Biochemist: Which surface does this antibody Fv cover on its target, the DUF6508 domain-containing protein from Pseudomonas akapageensis?

Target: MEKLPPLSDQALGYVLQFAPSAALLKQLGEDSPQWEEAMMVFQRVLYATRFMAPFDWMKAFSGSKRAEMEDASLLDTADIEQVRRLLIAHVRADRFCPGHLSSIIRDGYLDRALDRLRVLSVAP

Starting design: VH: EVQLVESGGGLVQPGGSLRLSCAASGFTSKYSTTHWVRQAPGKGLEWVASINVRAGVASYADSVKGRFTISADTSKNTAYLQMNSLRAEDTAVYYCARSYWADLEYWGQGTLVTVSS VL: DIQMTQSPSSLSASVGDRVTITCRASQSIFLVVAWYQQKPGKAPKLLIYSNDILQSGVPSRFSGSRSGTDFTLTISSLQPEDFATYYCQQYDYAIITFGQGTKVEIK

Co-folded model of the target and the binder:
């Protein structure tokens, strides 16, 4: 699988700062203008920092590999590149499945992915 | 084994209403969307509506907006298509289908809806 | 609004022939196309998804490809069981659009 372009510490810092949590979703509600704005800001940050990078995500997670997008426990041992690929795939999948990104945030998937990124960003 | 079974088709007069059901079994993926696709006699496939049950988000073709409502009952693994203000051009076999993302991988057998006087 | 123009509307071919069916999208950005086979009185069956990925259980004589806004289904050596109608389908912004279909008849 082709390597993603490198991501700076500053870029990762912005992603972590602006990523919405399941708690924020519960507080604001999915139908609120404030949640819509939080989602829009997060997606803009992902593109502006170049966290979003090209790779064939549908092929990467096709067939038997579909389950890798569903199993949040795989985040706990993933390296930074794999967490990044999974997040890119979920953000892009939202285009085909309106409400998808909000639903995985509600389930705690994004929180778990960000926790993994925090561990990886401070590890010696 | 994944199965989708449609029911509720029949003969109805123009302006009438009908509710279709799509009972699902054997699914293991939590990321799937349920669709209704119709096919008028001798014609091609036409997408009608979709619902992402996990997100609670529905989408509709322009031809049915305001007249049709897609919904789901997760406790019964069943999706519904409520069809109101039916017209002769709504006459078709109605299929339910399930997709992971954009690929309608699973299809039911279809149920016939006939709208005529 | 993306339109899918499928061609030809019908064709006749002999067993063993190479058959090519094309869908053209009216616009292009994030196009993902699937192909379906439908036999009379039956539900459609998924053949190819994500432009070129073969569905499990589909014979390898079926293949898909993309060039710009043109999407192609190829049957490399037509078999008698391939008599059917074929549809392309795209998915963009929660909207599903099917091509009008191509009827393949075996001589």
């Amino acid at each position: 699988m082709e390597k993603l372009p490198p991501l700076s510490d500053q870029a990762l810092g912005y992603v972590l700062q602006f990523a919405p949590s399941a708690a924020l979703l519960k507080q604001l509600g999915e139908d609120s203008p404030q949640w819509e704005e939080a989602m829009m800001v997060f997606q803009r940050v992902l593109y502006a920092t170049r966290f979003m990078a090209p790779f064939d995500w549908m092929k990467a997670f096709s067939g038997s590999k579909r389950a890798e997008m569903e199993d949040a426990s795989l985040l706990d041992t993933a390296d930074i590149e794999q967490v990044r690929r999974l997040l890119i795939a979920h953000v892009r999948a939202d285009r085909f499945c309106p409400g998808h990104l909000s639903s995985i945030i509600r389930d705690g998937y994004l929180d778990r992915a960000l926790d993994r990124l925090r561990v990886l960003s401070v590890a010696p | 084994e994944v199965q989708l079974v449609e029911s509720g088709g029949g003969l109805v007069q123009p302006g009438g209403s009908l509710r279709l059901s799509c009972a699902a079994s054997g699914f293991t993926s939590k990321y799937s969307t349920t669709h209704w696709v119709r096919q008028a006699p001798g014609k091609g496939l036409e997408w009608v509506a979709s619902i992402n049950v996990r997100a609670g988000v529905a989408s509709y073709a322009d031809s049915v907006k305001g007249r049709f409502t897609i919904s789901a009952d997760t406790s019964k693994n069943t999706a519904y298509l409520q069809m109101n203000s039916l017209r002769a051009e709504d006459t078709a076999v109605y299929y339910c289908a399930r997709s992971y993302w954009a690929d309608l991988e699973y299809w039911g057998q279809g149920t016939l809806v006939t709208v005529s006087s | 609004d993306i339109q899918m123009t499928q061609s030809p509307s019908s064709l006749s071919a002999s067993v063993g022939d190479r058959v090519t069916i094309t869908c053209r999208a009216s616009q292009s950005i994030f196009l993902v196309v699937a192909w379906y086979q439908q036999k009379p009185g039956k539900a459609p069956k998924l053949l190819i998804y994500s432009n070129d990925i073969l569905q499990s259980g589909v014979p390898s004589r079926f293949s898909g490809s993309r060039s710009g806004t043109d999407f192609t289904l190829t049957i490399s050596s037509l078999q008698p069981e391939d008599f059917a109608t074929y549809y392309c389908q795209q998915y963009d912004y929660a909207i599903i659009t099917f091509g009008q279909g191509t009827k393949v008849e075996i001589k």

Structural biologist: A largely helical patch. It includes Met58, Arg66 and Glu70, then a stretch from Arg95 to Asp107 with a loop around Pro98. Every structure here is computed, and each effect reflects a model's assessment of the interface rather than a measurement. H: and L: mark the heavy and light chains, each numbered sequentially; target residues have no prefix.

Biochemist: In CDR-L3, L:Tyr93 lies against Arg95 and hydrogen-bonds to it. Does L:Y93A reduce the predicted affinity?

Structural biologist: No, it raises it, and this mutant becomes the running best. Alanine only grazes Arg95, so the tyrosine's contacts are apparently dispensable, though they don't explain the gain.

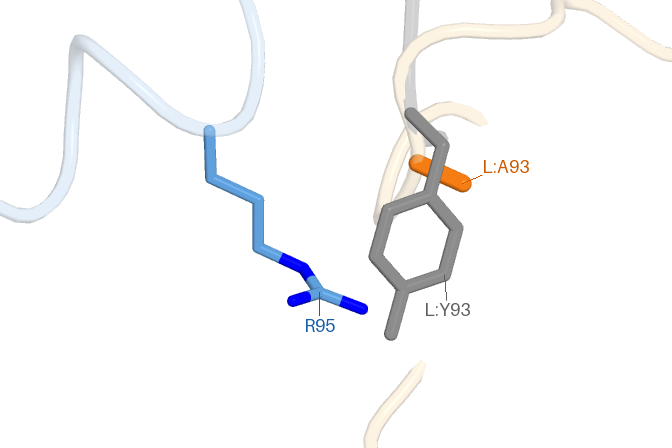
L:Y93A beside Arg95, with the old side chain gray, the new one orange and the target's residues blue. Throughout, dashed lines are the polar contacts of just the one model drawn; the text goes by what most predictions agree on, which may be fewer bonds.

Biochemist: H:Ser29 hydrogen-bonds to Glu70, while L:Val32, L:Ser50 and L:Ile53 touch Phe96, Met58 and Lys59 respectively. Is binding enhanced by H:S29T, L:V32I, L:S50F and L:I53N together?

Structural biologist: No, it's predicted to be greatly diminished. The model can't place this mutant reliably. Phenylalanine might crowd Met58, but no single edit can be blamed.

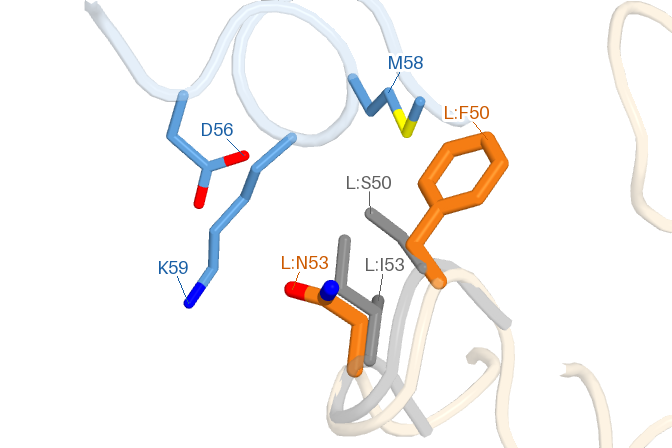
L:I53N and L:S50F near Asp56, Met58 and Lys59.

Biochemist: In CDR-H3, H:Trp101 nestles among Trp57, Met69, Ala93, Cys97 and His100. Assume H:W101F is introduced. Is binding predicted to drop?

Structural biologist: Yes, predicted to drop. Phenylalanine keeps the first three and picks up Met58, but loses Cys97 and His100. The larger indole probably spans this mostly hydrophobic pocket better.

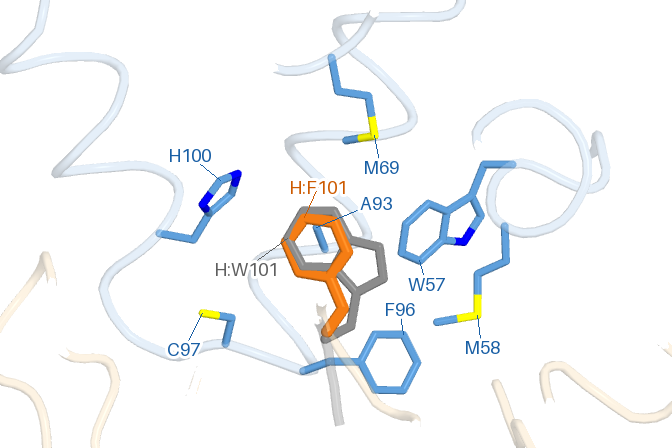
H:W101F among Trp57, Met58, Met69, Ala93, Cys97 and His100.

Biochemist: Its neighbour H:Tyr100 rests on Arg66, hydrogen-bonding to that residue's backbone and to Glu70. With H:Y100E, would the binder hold on more firmly?

Structural biologist: No, far less firmly in the prediction, and no dependable binding arrangement emerges. Glutamate might seem a partner for Arg66, but it would also bring negative charge near Glu70, which may be the trouble.

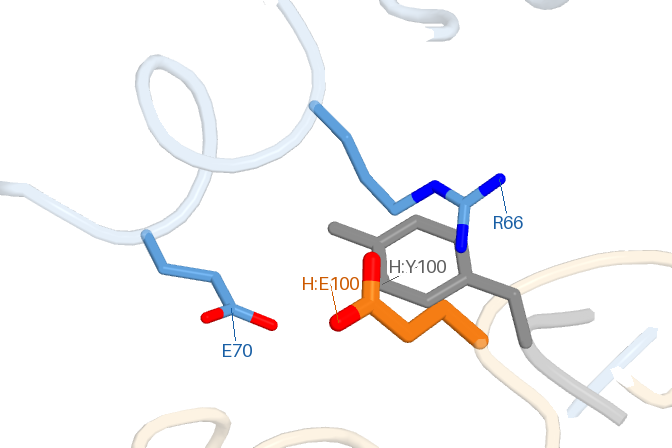
H:Y100E beside Arg66 and Glu70.

Biochemist: In CDR-H1, H:Tyr31 contacts Glu70, His90, His100 and Ile104. Characterise the effect of H:Y31R.

Structural biologist: Strongly unfavourable: predicted binding suffers. Arginine keeps Glu70 and Ile104, adding a hydrogen bond to Ser103 and a salt bridge with Asp107. However, it leaves both histidines, and H:Lys30 loses Glu70. New polar links seemingly can't replace a well-seated tyrosine.

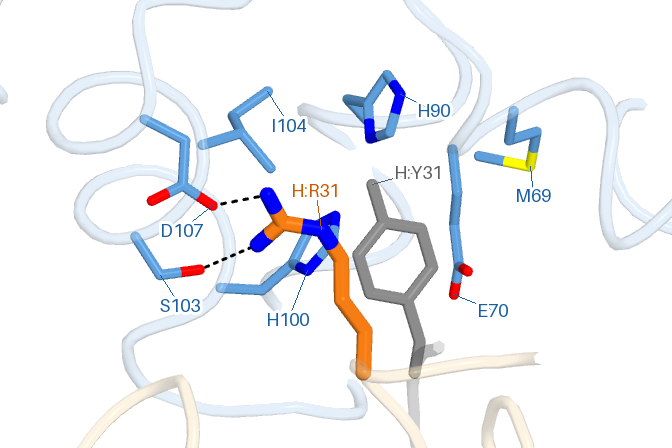
H:Y31R with Glu70, His90, His100, Ser103, Ile104 and Asp107.

Biochemist: H:Thr33 just brushes Cys97, L:Val32 and L:Tyr91 meet Phe96, and L:Ala94 sits on Pro98. Does combining H:T33Q, L:V32I, L:Y91I and L:A94G reduce affinity?

Structural biologist: No, it raises the predicted affinity, and all four join L:Y93A in the running best. H:Gln33 reaches Cys97 and hydrogen-bonds to the Phe96 backbone. Both isoleucines contact Phe96, L:Ile32 also meets Met58, and L:Gly94 only skims the surface. A snugger fit around Phe96 is plausible, but the credit belongs to the set. L:V32I was also in the earlier combination that fared badly, so it is tolerable at least in this company.

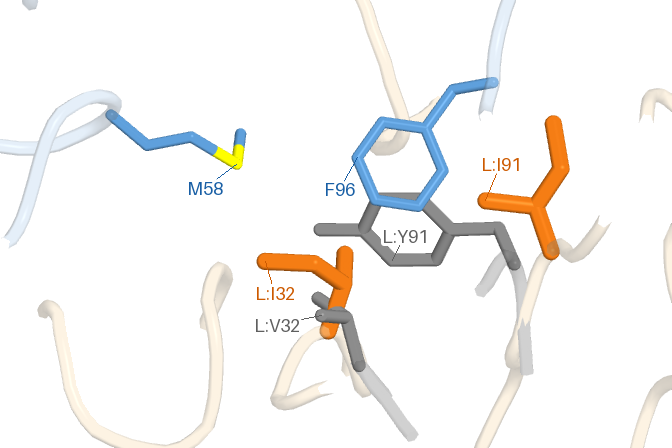
L:V32I and L:Y91I beside Met58 and Phe96.

Biochemist: H:Tyr31 still has its four partners, H:Ala55 touches Gly99, L:Phe30 leans on Arg95, and L:Ile32 bridges Met58 and Phe96. Is binding enhanced by H:Y31H, H:A55N, L:F30L and L:I32S?

Structural biologist: No, sharply diminished, according to the model. H:Asn55 hydrogen-bonds to Ser103 and the Gly99 backbone, and H:Asp103 pairs with Arg66. But H:His31 loses His90 and Ile104, L:Leu30 scarcely reaches Arg95, L:Ser32 gives up Met58, and H:Lys30 releases Glu70. The lost packing probably outweighs the polar gains.

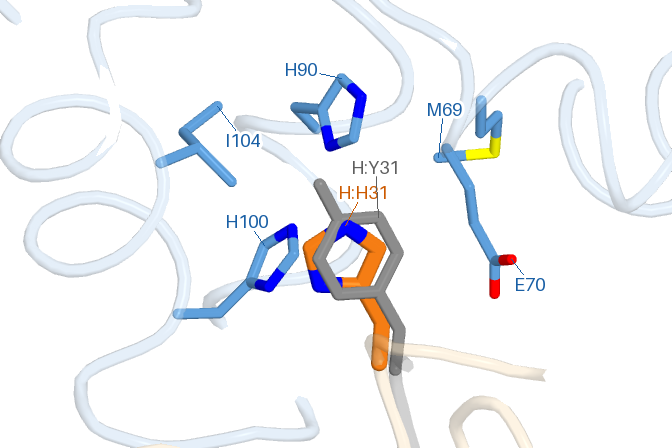
H:Y31H near Glu70, His90, His100 and Ile104.

Biochemist: L:Gly94 has only faint contact with Arg95, Phe96 and Pro98. Assume L:G94I is introduced. Is binding predicted to drop?

Structural biologist: Yes, it's predicted to fall. Yet isoleucine settles against Pro98, H:Lys30 gains a backbone hydrogen bond to Glu70, and H:Asp103 pairs with Arg66. The contacts don't explain the loss; perhaps a bulky, branched residue strains CDR-L3.

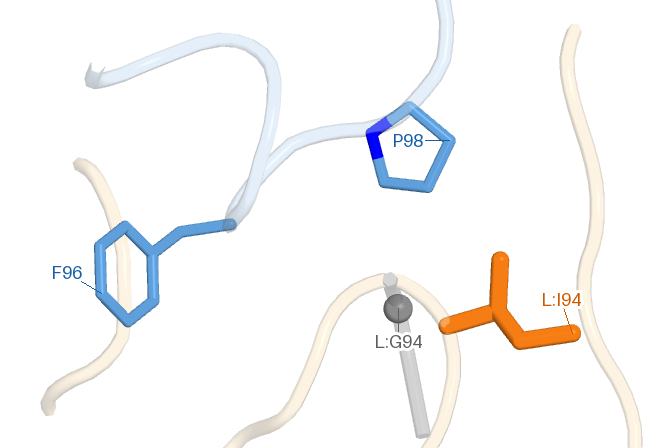
L:G94I beside Phe96 and Pro98.

Biochemist: H:Asn52 hydrogen-bonds to the Pro98 backbone and L:Ile91 touches Phe96. Salt bridges link H:Arg54 to Asp107 and L:Asp92 to Arg95. Would H:N52L, H:R54I, L:I91M and L:D92H give a firmer hold?

Structural biologist: No, the modelled hold is much weaker. H:Leu52 lies against Cys97 and His100, and L:Met91 keeps Phe96, but the hydrogen bond and both salt bridges vanish. Those losses are the likely cause, though their shares can't be separated.

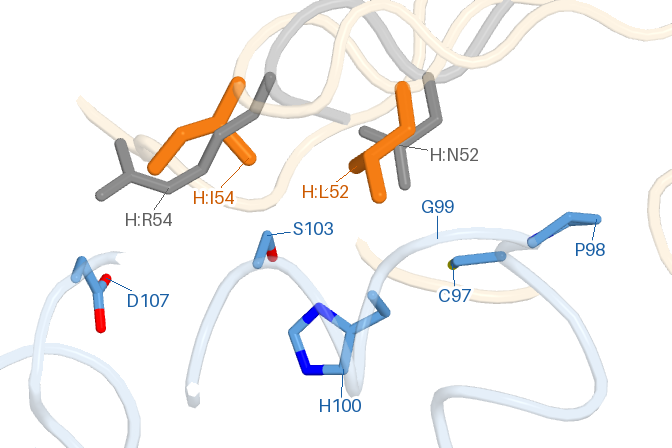
H:N52L and H:R54I near Cys97, Pro98, His100, Ser103 and Asp107.

Biochemist: H:Lys30 lies along Glu70 and hydrogen-bonds to its backbone, and L:Phe30 covers Arg95. H:Ser59 is marginally in touch with Pro98, as is H:Asp103 with Met58 and Arg66. How would you characterise H:K30S, H:S59R, H:D103P and L:F30H together?

Structural biologist: Unfavourable: computed binding suffers. H:Arg59 reaches Pro98 and L:His30 hydrogen-bonds to Arg95 through its own backbone, but H:Ser30 nearly loses Glu70 and H:Pro103 makes no lasting contact. Giving up the lysine and phenylalanine packing may cost more than is gained.

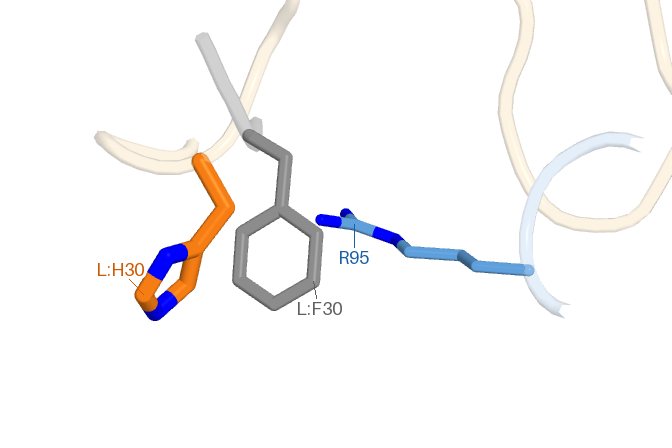
L:F30H beside Arg95.

Biochemist: In the running best, H:Tyr100 simply rests on Arg66. Does H:Y100G reduce affinity?

Structural biologist: No, the predicted affinity stays about the same, so tyrosine is retained. The glycine backbone and H:Ser29 both hydrogen-bond to Arg66. H:Lys30 swaps its Glu70 contacts for a bond from its own backbone, and H:Tyr31 trades His90 for Ser103. The ring looks replaceable, suggesting that glutamate's problem was what it introduced, probably its charge.

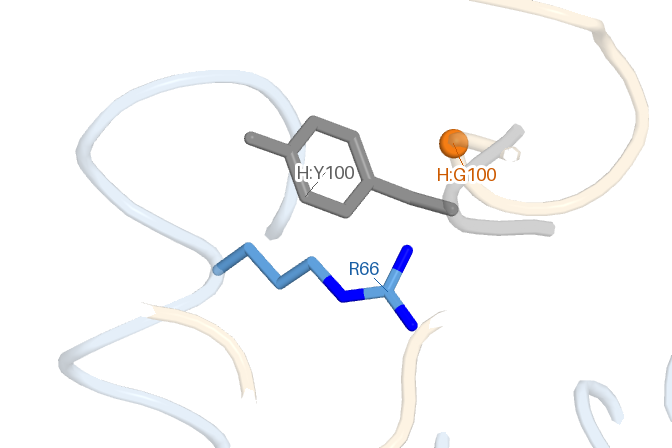
H:Y100G beside Arg66.

Biochemist: In CDR-L2, L:Ile53 lies against Lys59. Is binding enhanced by L:I53T?

Structural biologist: No, it's essentially unaltered in the prediction, and isoleucine stays. Threonine hardly reaches Lys59, and L:Ser50 slips off Met58, so those contacts probably contribute little.

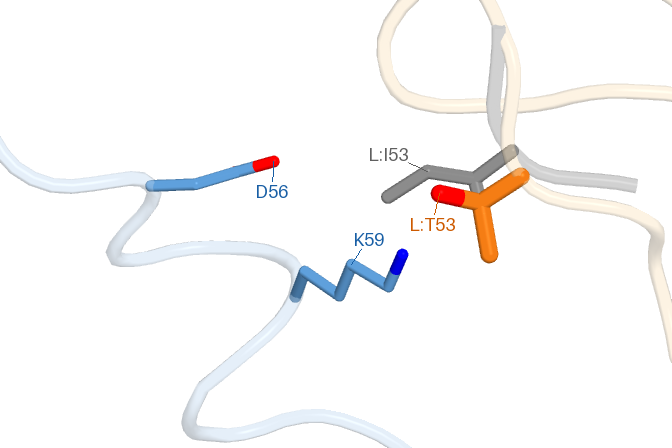
L:I53T near Asp56 and Lys59.

Biochemist: H:Lys30 and H:Asn52 bond to the backbones of Glu70 and Pro98. H:Asp103 grazes Met58 and Arg66, and framework residue L:Tyr49 grazes Met58 and Ser62. Assuming H:K30H, H:N52M, H:D103L and L:Y49L, is binding predicted to drop?

Structural biologist: Yes, a drop is predicted. Both hydrogen bonds go, although H:Met52 meets Cys97, and the leucines contact little or nothing. H:Gln33 also loses its bond to Phe96. H:Tyr31 shifts from His90 to Ser103 and Asp107, and H:Trp101 from Cys97 to Phe61. Weaker anchoring to the target's backbone may be responsible.

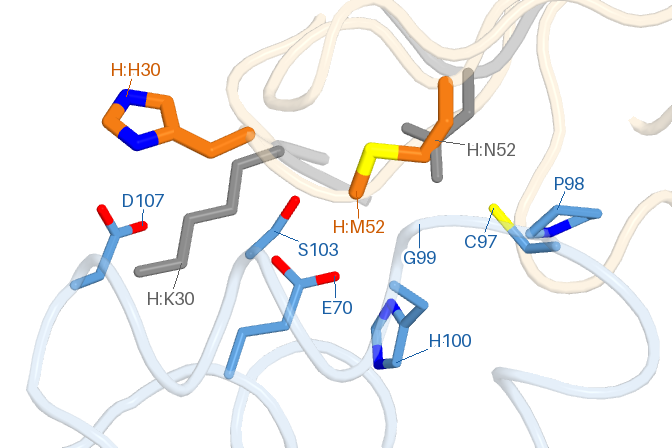
H:N52M and H:K30H with Glu70, Cys97, Pro98 and His100.

Biochemist: H:Tyr31 sits by Glu70, Ile104 and the histidines, H:Tyr100 on Arg66, and H:Trp101 in its pocket. L:Ala93 shares a backbone-to-backbone hydrogen bond with Arg95. Would H:Y31W, H:Y100D, H:W101N and L:A93D make the binder hold more firmly?

Structural biologist: No, far less firmly by prediction, with no trustworthy placement to inspect. Removing the pocket's indole, enlarging H:Tyr31 and putting an acid near Glu70 are all suspects, given the single edits at those positions.

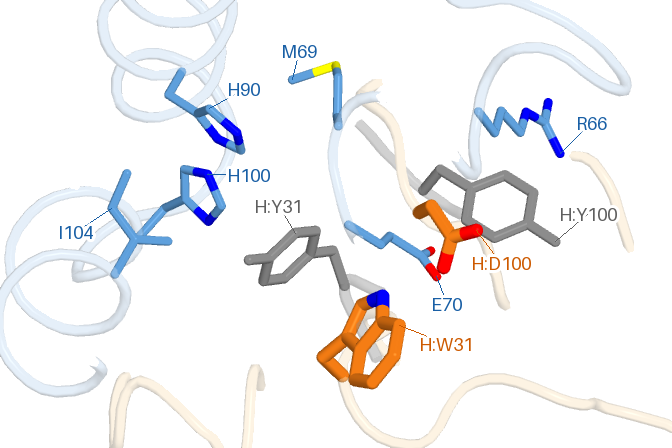
H:Y31W and H:Y100D, laid onto the earlier design's pose, near Arg66, Glu70, His90, His100 and Ile104.

Biochemist: Take H:Tyr31 in that same niche, L:Ile91 on Phe96, and H:Ser59 and L:Gly94 at the fringe of Pro98. Characterise H:Y31N, H:S59F, L:I91L and L:G94F.

Structural biologist: Very unfavourable: predicted binding suffers, and the mutant's position on the target is uncertain. Losing H:Tyr31 and adding bulk at L:Gly94 both echo earlier setbacks, but neither is isolated here.

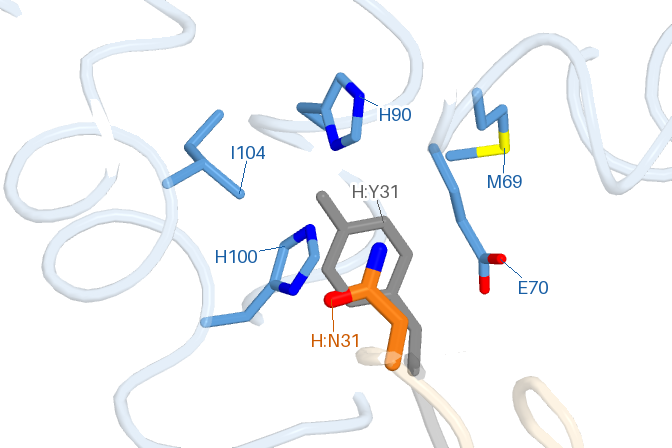
H:Y31N near Glu70, His90, His100 and Ile104.

Biochemist: Which design comes out best overall?

Structural biologist: The one carrying H:T33Q, L:V32I, L:Y91I, L:Y93A and L:A94G. It is predicted to bind far better than the starting design, with a confidently modelled interface.

Final design: VH: EVQLVESGGGLVQPGGSLRLSCAASGFTSKYSQTHWVRQAPGKGLEWVASINVRAGVASYADSVKGRFTISADTSKNTAYLQMNSLRAEDTAVYYCARSYWADLEYWGQGTLVTVSS VL: DIQMTQSPSSLSASVGDRVTITCRASQSIFLIVAWYQQKPGKAPKLLIYSNDILQSGVPSRFSGSRSGTDFTLTISSLQPEDFATYYCQQIDAGIITFGQGTKVEIK

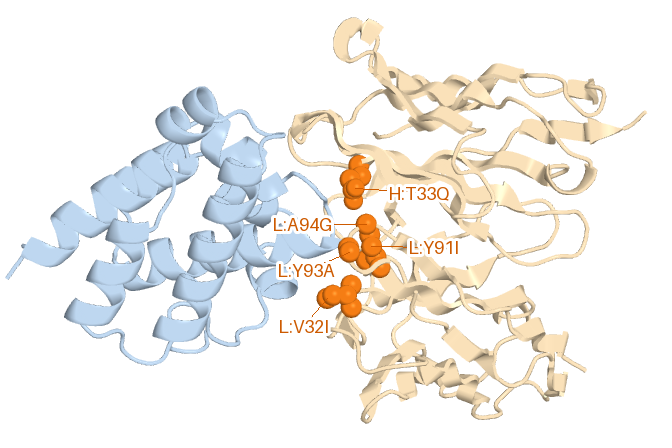
The whole final complex, with the target pale blue, the binder pale orange and the side chains that differ from the start as orange spheres.

Biochemist: So what does this target want from a binder?

Structural biologist: The predictions favour two aromatic anchors: H:Trp101 in the pocket by Trp57 and Met69, and H:Tyr31 between Glu70, His90, His100 and Ile104. They also favour small residues at light-chain positions 93 and 94.

With evidence only from combined edits, they favour L:Ile32 and L:Ile91 around Phe96, L:Phe30 over Arg95, and H:Lys30, H:Gln33 and H:Asn52 bonding to the target's backbone. The same caveat covers the salt bridges from H:Arg54 to Asp107 and L:Asp92 to Arg95.

H:Tyr100 tolerates glycine and L:Ile53 tolerates threonine. The models argue against an acid at heavy-chain position 100, bulk at light-chain position 94, and replacing either anchor, even when the replacement makes new contacts.